The target is a type II toxin-antitoxin system RelE/ParE family toxin from Verrucomicrobiae.

Target sequence: MTVEFLDEARWELEEAALWYESREPGLGQRFAREVARVVERIAAHPLLWRERPGGWRRVNCPVFPYQVAYFIRDETIYIAAVAHSHRRPGYWAPRMRP

Starting minibinder sequence: MDKELKERLYIFYNAFQEIFDELEERHRSFVSESGSSSGEGSSEYKIMSAFFKSFESFMEKVDEQ

The predicted pose of the binder on its target:
């Protein structure tokens, strides 16, 4: 399956990475690499994480307090959010509309 | 691993995820209301989170071909 980031998810990744980089040189890069590895795990195991009632799935980042939310449509994996763990699960649901 | 055992593992893993989702939601709500991580609630969450990470890694290997 191919992987695509929704615009909002890309923006969230970029904003978080910039914030971490401002705290410590190289920290934003480590964050972005961790998200990339989570996306690789999703691409390798797209159905492994439970589908929630809203039709999305999520994977926690192992170190940073972030989640990668995704859904599958037409054999494409869509990354719907790169969300801080304190945000309400599912706030990305409006992004899943065609 | 045989197909039947693998299928039973997926069922168990999915059920565990539902329970862990509930634990995460309770932890998030508790932190939000208290303004800080509390000892006991935070403790349970940390233990279950560590277990889930191990279970998740194991299931990734189960899912490999």
């Amino acid at each position: 399956m191919t992987v695509e980031f929704l615009d909002e998810a890309r923006w969230e990744l970029e904003e978080a990475a910039l914030w971490y980089e401002s705290r410590e040189p190289g920290l934003g890069q480590r964050f972005a690499r961790e998200v990339a590895r989570v996306v690789e795990r999703i691409a390798a195991h797209p159905l492994l994480w439970r589908e929630r009632p809203g039709g999305w799935r999520r994977v926690n980042c192992p170190v940073f307090p972030y989640q990668v939310a995704y859904f599958i449509r037409d054999e494409t994996i869509y990354i719907a959010a790169v969300a801080h763990s304190h945000r309400r699960p599912g706030y990305w649901a409006p992004r899943m509309r065609p | 691993m045989d197909k039947e055992l693998k299928e039973r593992l997926y069922i168990f893993y999915n059920a565990f995820q539902e329970i862990f989702d509930e634990l995460e939601e309770r932890h998030r709500s508790f932190v939000s209301e208290s303004g800080s991580s509390s000892g006991e609630g935070s403790s349970e969450y940390k233990i279950m989170s560590a277990f889930f990470k191990s279970f998740e890694s194991f299931m990734e290997k189960v899912d490999e071909q």

All structures and binding outcomes described here are computed predictions, and none comes from a measurement.

The first candidate makes the mutations E18D and E24Q in helix 1 of the binder. Predicted affinity for the target is greatly reduced. The shorter D18 stays against target R50 and gains a salt bridge to it. Q24 keeps the hydrogen bond to target N60 but, being neutral, loses the salt bridge to target R58. That loss may outweigh the gain, although the two mutations are not tested separately. The starting sequence remains the working design.

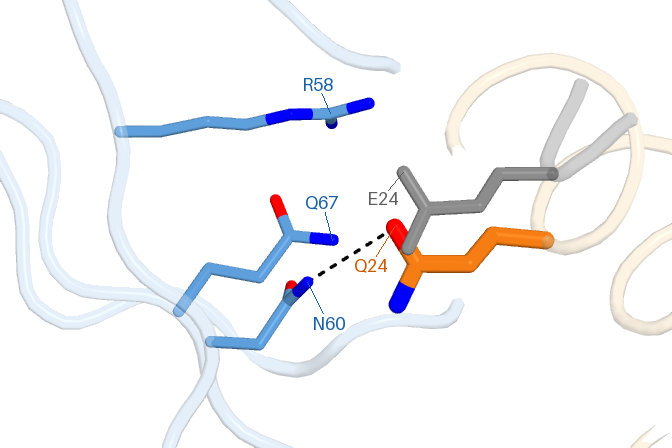
E24Q is shown with target R58, N60 and Q67, with the old side chain in gray, the new one in orange and target residues in blue. These views use one predicted model apiece and draw its polar contacts as dashes; the text follows the consensus of the predictions, so the two can differ.

Adding D21K and M59Y to the binder should make binding much weaker. In the working design, D21 in helix 1 forms salt bridges with target R50, R52 and R58, while M59 in helix 2 rests against target L48. The candidate cannot be placed reliably on the target. A lysine facing clustered arginines suggests charge repulsion, though the bulkier tyrosine may also contribute.

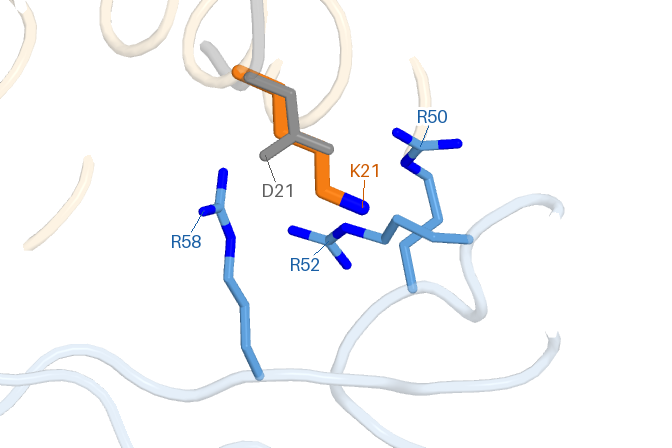
D21K is laid onto the earlier design's pose, beside target R50, R52 and R58.

In the candidate with S29K and F52Y, predicted recognition of the target is better than in the working design. Binder position 29 makes no lasting contact as either serine or lysine. F52 in helix 2 has none either, and the tyrosine that replaces it only grazes target W49. These contacts do little to explain the gain. Both mutations are carried forward.

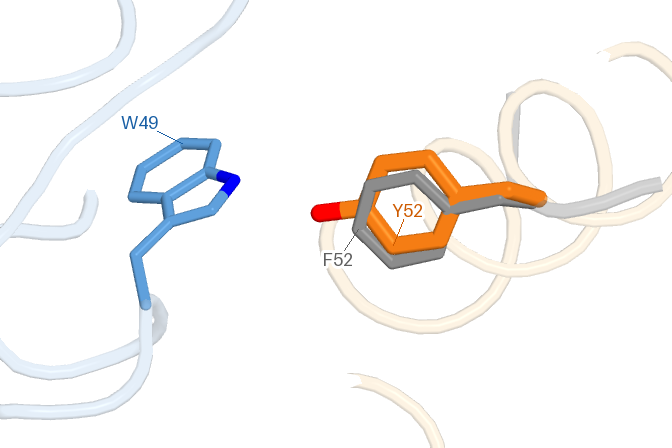
F52Y is shown with target W49.

When N14Y is introduced into the working design, modelled binding declines sharply. N14 in helix 1 lies against target R50, and with tyrosine there the binder has no dependable bound position. A reasonable inference is that this part of the interface cannot accommodate a large aromatic ring. N14 stays.

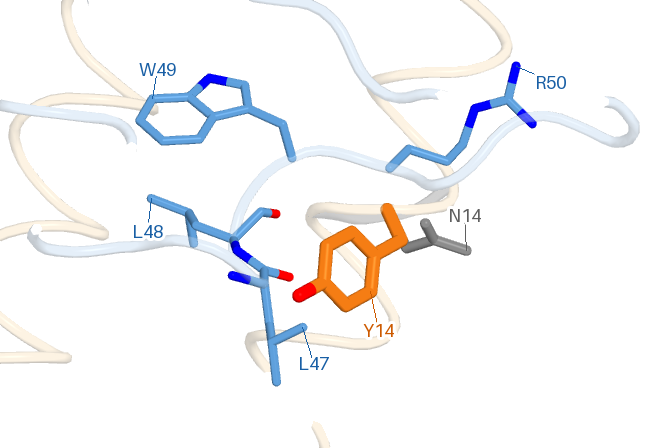
N14Y is laid onto the earlier design's pose, near target L47, L48, W49 and R50.

The mutation E56A is expected to weaken the complex greatly. E56 in helix 2 forms a salt bridge with target R41, and it both touches and hydrogen-bonds to target W49. Alanine has neither the reach nor the polar group for this role, and no convincing complex emerges. Because the mutation is made alone, it shows that the glutamate matters to the prediction, but not which of its interactions matters most. E56 is retained.

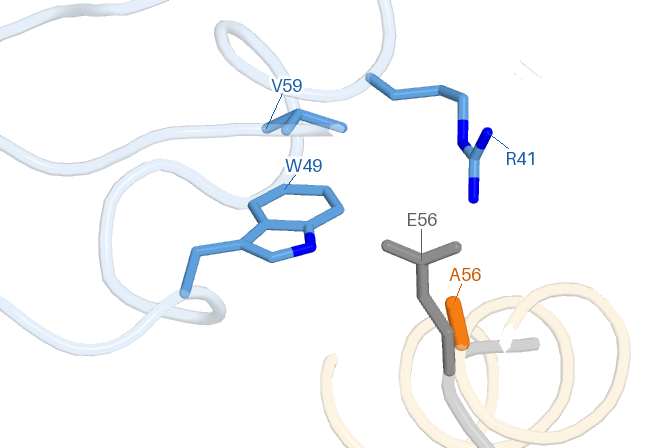
E56A is shown with target R41, W49 and V59.

With M59F and D63L, the binder is expected to bind far less tightly. Near the end of helix 2, M59 contacts target L48, and D63 sits against target H45 and hydrogen-bonds to it. Phenylalanine replaces a flexible chain with a rigid ring, and the leucine side chain cannot form a hydrogen bond. Either could be responsible, but the candidate's placement is too uncertain to reveal new contacts. Neither is kept.

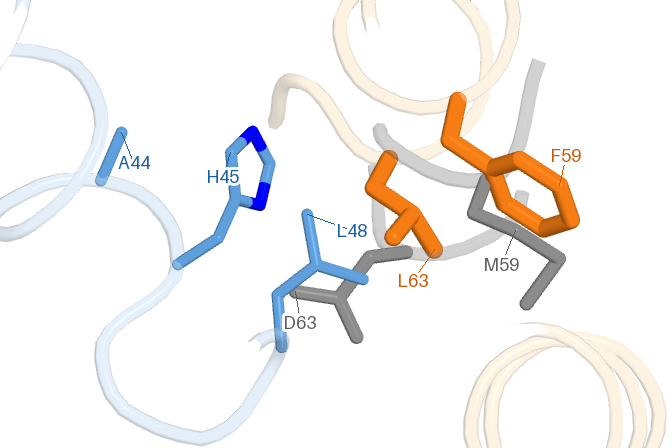
D63L and M59F are shown with target A44, H45 and L48.

After E24A and D63A, computed affinity is much reduced. A24 loses both the salt bridge to target R58 and the hydrogen bond to target N60. A63 still touches target H45 but no longer hydrogen-bonds to it, and binder Y10 and M59 come away from target L48. Removing polar anchors from both helices may loosen the interface more widely. The working design is unchanged.

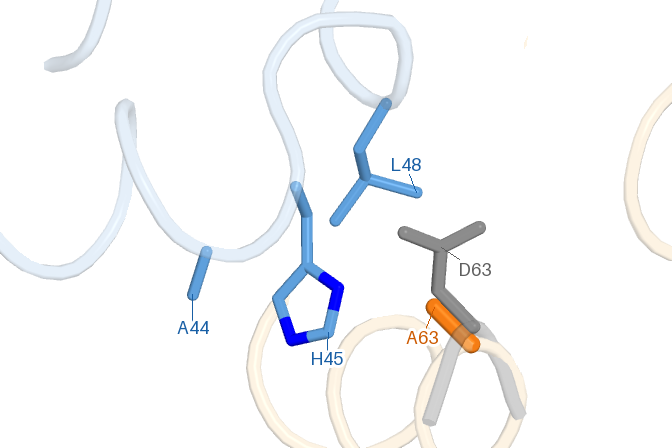
D63A is shown with target A44, H45 and L48.

Adding Y13W and E60I should make binding tighter. Where Y13 in helix 1 leans on target L48, W13 hydrogen-bonds to that residue's backbone. I60 in helix 2 keeps the glutamate's contacts with target H45, L48 and W49 but gives up its salt bridge to target R41. Binder E56 also loses its bridge to that arginine, and binder N14 eases away from target R50. Meanwhile, binder D63 gains contact with target L48, and binder E64 with target H45. Isoleucine plausibly suits this largely nonpolar patch better than a carboxylate does, but the credit belongs to the pair. Both mutations join the working design.

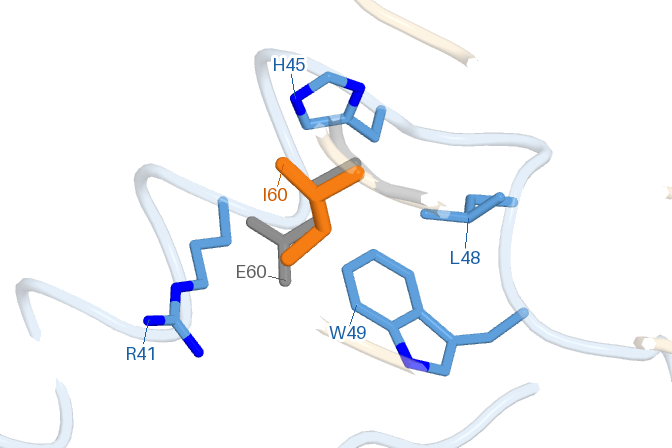
E60I is shown with target R41, H45, L48 and W49.

In the candidate with Q17R and E25Y, predicted recognition is far poorer than in the working design. Q17 in helix 1 lies against target W49 and R50 and hydrogen-bonds to the R50 backbone. Arginine keeps the same neighbours but bonds to the backbone of target L48 and W49 instead. Y25 loses the faint contact that E25 has with target P89. The shifted hydrogen bonding may be unfavorable, as may a more positive helix facing an arginine-rich surface. The pair is discarded.

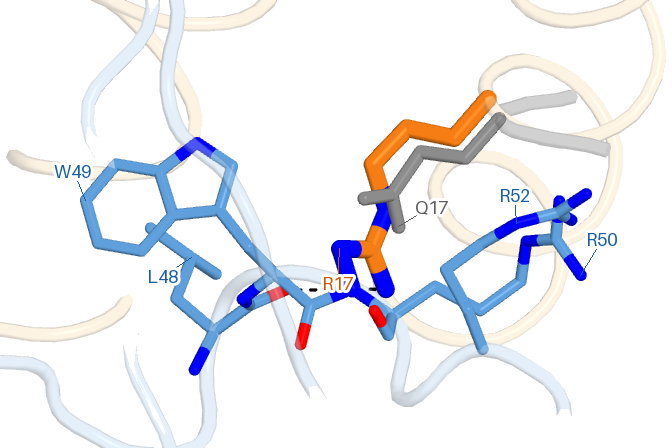
Q17R is shown with target L48, W49, R50 and R52.

When N14A and Y52L are introduced, modelled binding holds roughly steady. Binder position 14 only brushes target R50, before and after. Y52 has marginal contact with target W49 and N60, and L52 with the latter only, while binder W13 gains contact with target L48. Smaller side chains seem tolerated at these lightly engaged positions, but the working design keeps N14 and Y52.

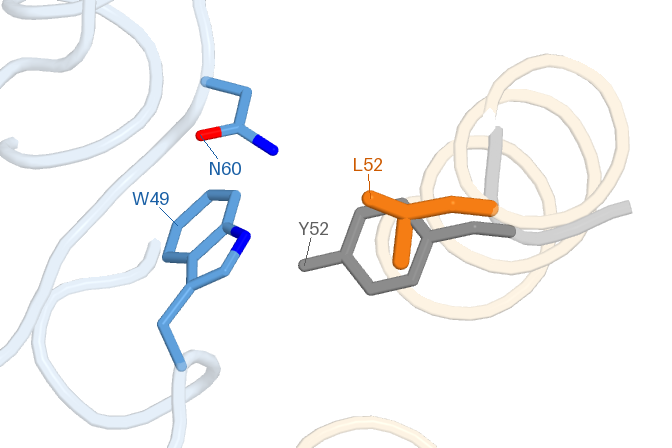
Y52L is shown with target W49 and N60.

The mutation K53F is expected to strengthen the complex. K53 in helix 2 hydrogen-bonds to the backbone of target P62, whereas phenylalanine spreads across target N60, C61 and P62. Other binder residues also settle in: W13 against target L48, N14 against target R50, and Y52 against target N60. Aromatic rings often sit well on proline, and the broader contact appears to be worth more than the bond from a flexible lysine. K53F is carried forward.

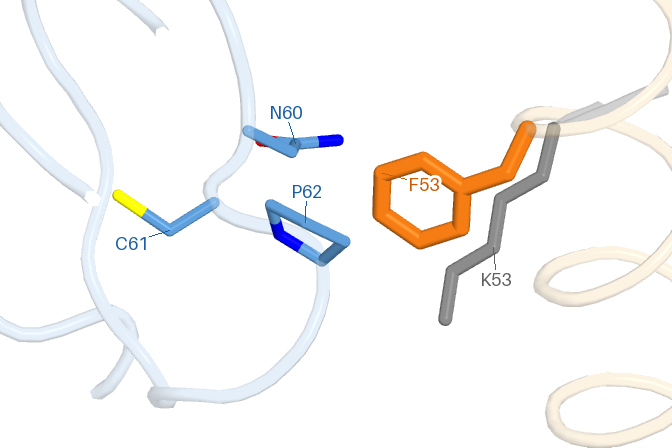
K53F is shown with target N60, C61 and P62.

With F53T and E56Y, the binder is expected to bind less tightly. The small threonine still reaches target P62 but not N60 or C61. Y56 lies against target W49 and V59, without the glutamate's hydrogen bond to W49. Binder N14 loses contact with target R50. New interactions do appear, as binder W13 meets target W49, binder E24 hydrogen-bonds to target Q67, and binder Y52 bonds to the backbone of target N60. They apparently fail to offset the losses, and F53 and E56 remain.

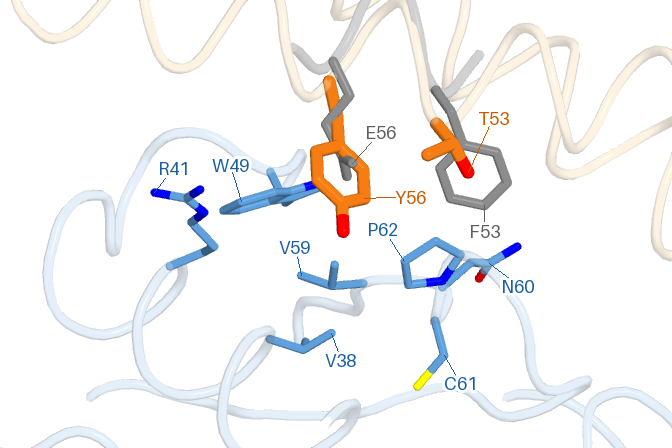
E56Y and F53T are shown with target V38, R41, W49, V59, N60, C61 and P62.

Predicted affinity after E18M and R28K is essentially unchanged. Methionine rests on target R50 as E18 does, suggesting that charge is dispensable at this binder position. K28 preserves the contact with target H86 and adds hydrogen bonds to the backbone of target S85 and R87. Binder E24 switches its hydrogen bond from target N60 to Q67, binder E25 meets target P89, and binder N14 leaves target R50. The gains and losses seem to balance, and neither mutation is adopted.

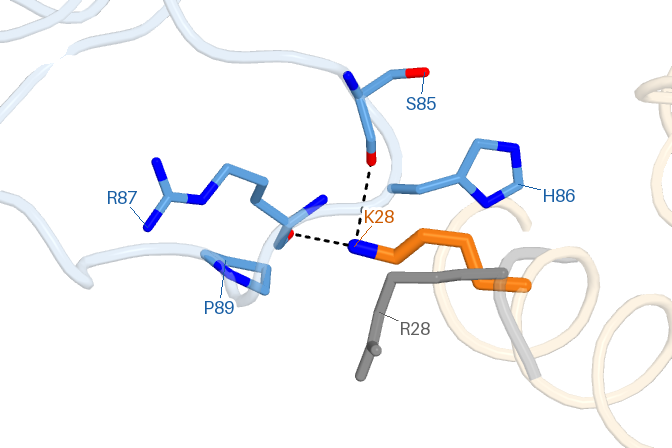
R28K is shown with target S85, H86, R87 and P89.

Adding Q17I and D63E should make binding weaker. I17 still contacts target W49 and R50, but its side chain cannot hydrogen-bond to the R50 backbone. E63 reproduces the aspartate's interactions with target H45 and L48, and new hydrogen bonds link binder E24 to target Q67 and binder E64 to target H45. The missing backbone bond is the likelier cause, though the pairing leaves this unproven. Both mutations are dropped.

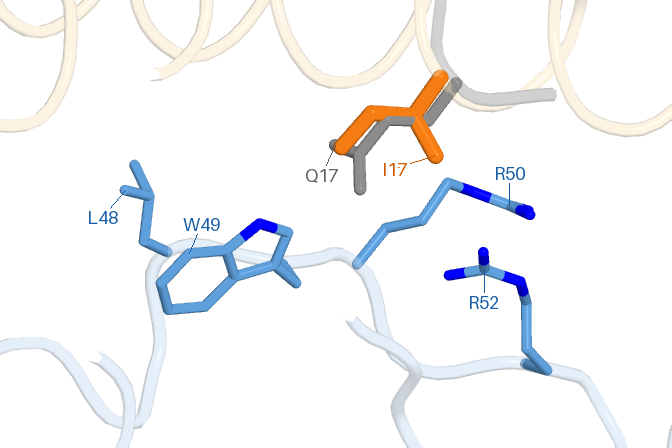
Q17I is shown with target L48, W49, R50 and R52.

In the Q17W candidate, computed recognition of the target is far poorer than in the working design. Tryptophan covers target W49 and R50 and extends to R52, yet the hydrogen bond to the R50 backbone disappears, as does binder N14's contact with that residue. This single mutation suggests that glutamine's size and hydrogen bonding count for more here than added surface. Q17 stays.

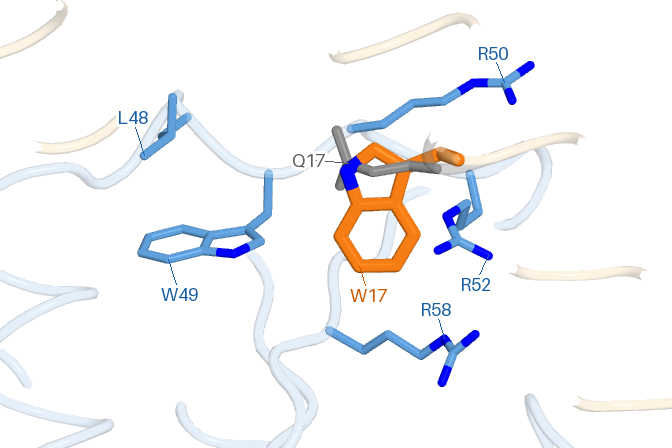
Q17W is shown with target L48, W49, R50, R52 and R58.

When F12L and S49T are introduced into the working design, predicted binding stays about the same. Neither position 12 in helix 1 nor position 49 in helix 2 makes a persistent target contact, before or after. The result fits modest substitutions outside the interface, and they are not carried forward.

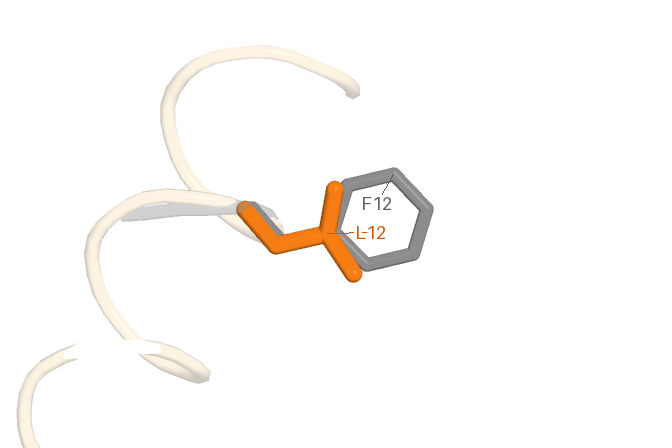
F12L is shown with no target residue close enough to be drawn.

Together, W13I and D63Y are expected to weaken the complex severely. W13 touches target L48 and hydrogen-bonds to its backbone, while D63 hydrogen-bonds to target H45 and contacts both H45 and L48. The candidate yields no trustworthy bound arrangement. Isoleucine lacks the indole's hydrogen bond donor, and tyrosine may be too large to stand in for aspartate, so either could be at fault. The working design keeps W13 and D63.

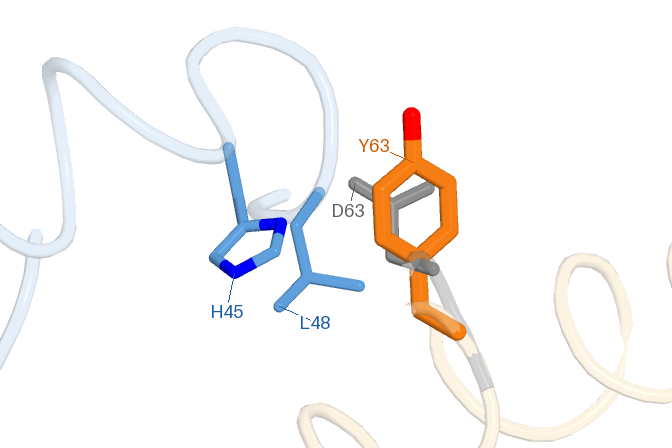
D63Y is shown with target H45 and L48.

With Q17W and E56F, the binder is expected to bind much less tightly. These mutations remove the side chains that hydrogen-bond to the target's R50 backbone and to its W49, and the binder's position becomes uncertain. Q17W is already very unfavorable alone, so the result says little about E56F itself. Neither is kept.

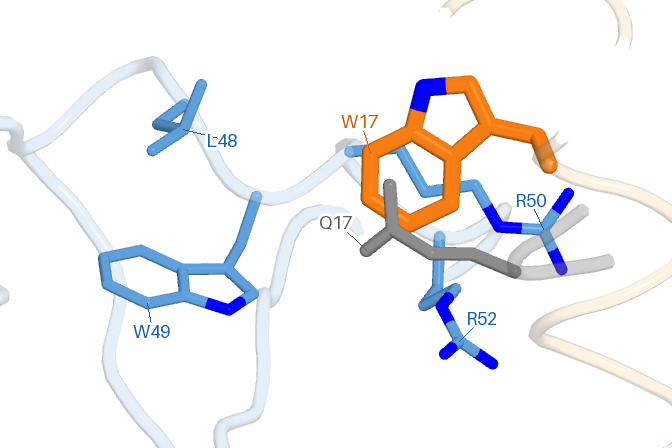
Q17W is shown with target L48, W49, R50 and R52.

After D21E and I60A, predicted affinity is reduced. The longer E21 keeps salt bridges to target R50 and R52 and lies against R52, but it loses the bridge to R58. I60 contacts target R41, H45 and L48 in the working design, whereas alanine reaches only H45. Binder Y10 and N14 also lose their contacts with target L48 and R50, respectively. A displaced charge and a poorly filled patch may both contribute, and the pair is discarded.

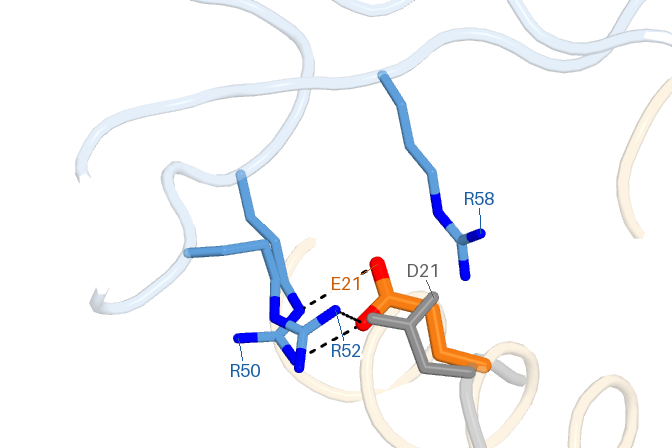
D21E is shown with target R50, R52 and R58.

The best design overall carries Y13W, S29K, F52Y, K53F and E60I. It is predicted to bind far better than the starting design, and its interface is modelled with confidence.

Final sequence: MDKELKERLYIFWNAFQEIFDELEERHRKFVSESGSSSGEGSSEYKIMSAFYFSFESFMIKVDEQ

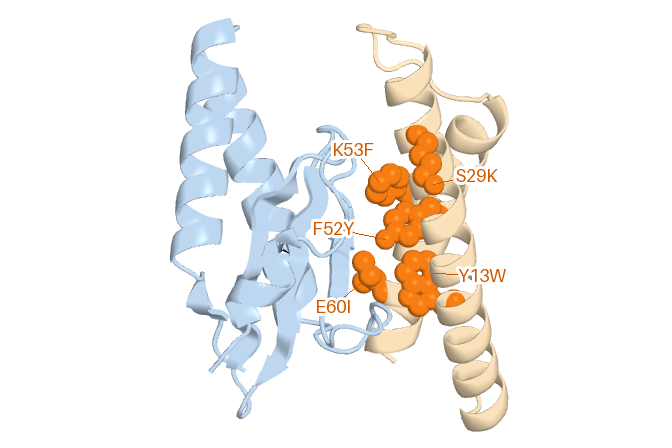
The whole final complex is shown with the target in pale blue, the binder in pale orange and the side chains that differ from the start as orange spheres.

Against this target, the predictions favor acidic and polar side chains of the right length along helix 1. Aspartate at binder position 21 engages target R50, R52 and R58, and glutamate at 24 engages target R58 and N60. Glutamine at 17 hydrogen-bonds to the backbone of target R50, and tryptophan at 13 to that of target L48.

On helix 2, they favor nonpolar contact alongside hydrogen bonds. Phenylalanine at 53 covers target N60 to P62 and is the only gain traced to a single mutation. Isoleucine at 60, favored together with W13, sits against target R41, H45 and L48, and binder Y10 and M59 also meet that leucine. Glutamate at 56 and aspartate at 63 supply hydrogen bonds to target W49 and H45, respectively.

Binder positions 12, 18, 28, 49 and 52 appear to tolerate the paired substitutions tried, as position 14 does alanine. The clearest changes for a design to avoid, according to the predictions, are tyrosine at 14, tryptophan at 17 and alanine at 56. Paired mutations also caution against adding positive charge opposite the target's arginines, removing the acid at 24, and shrinking the nonpolar side chains at 53 and 60.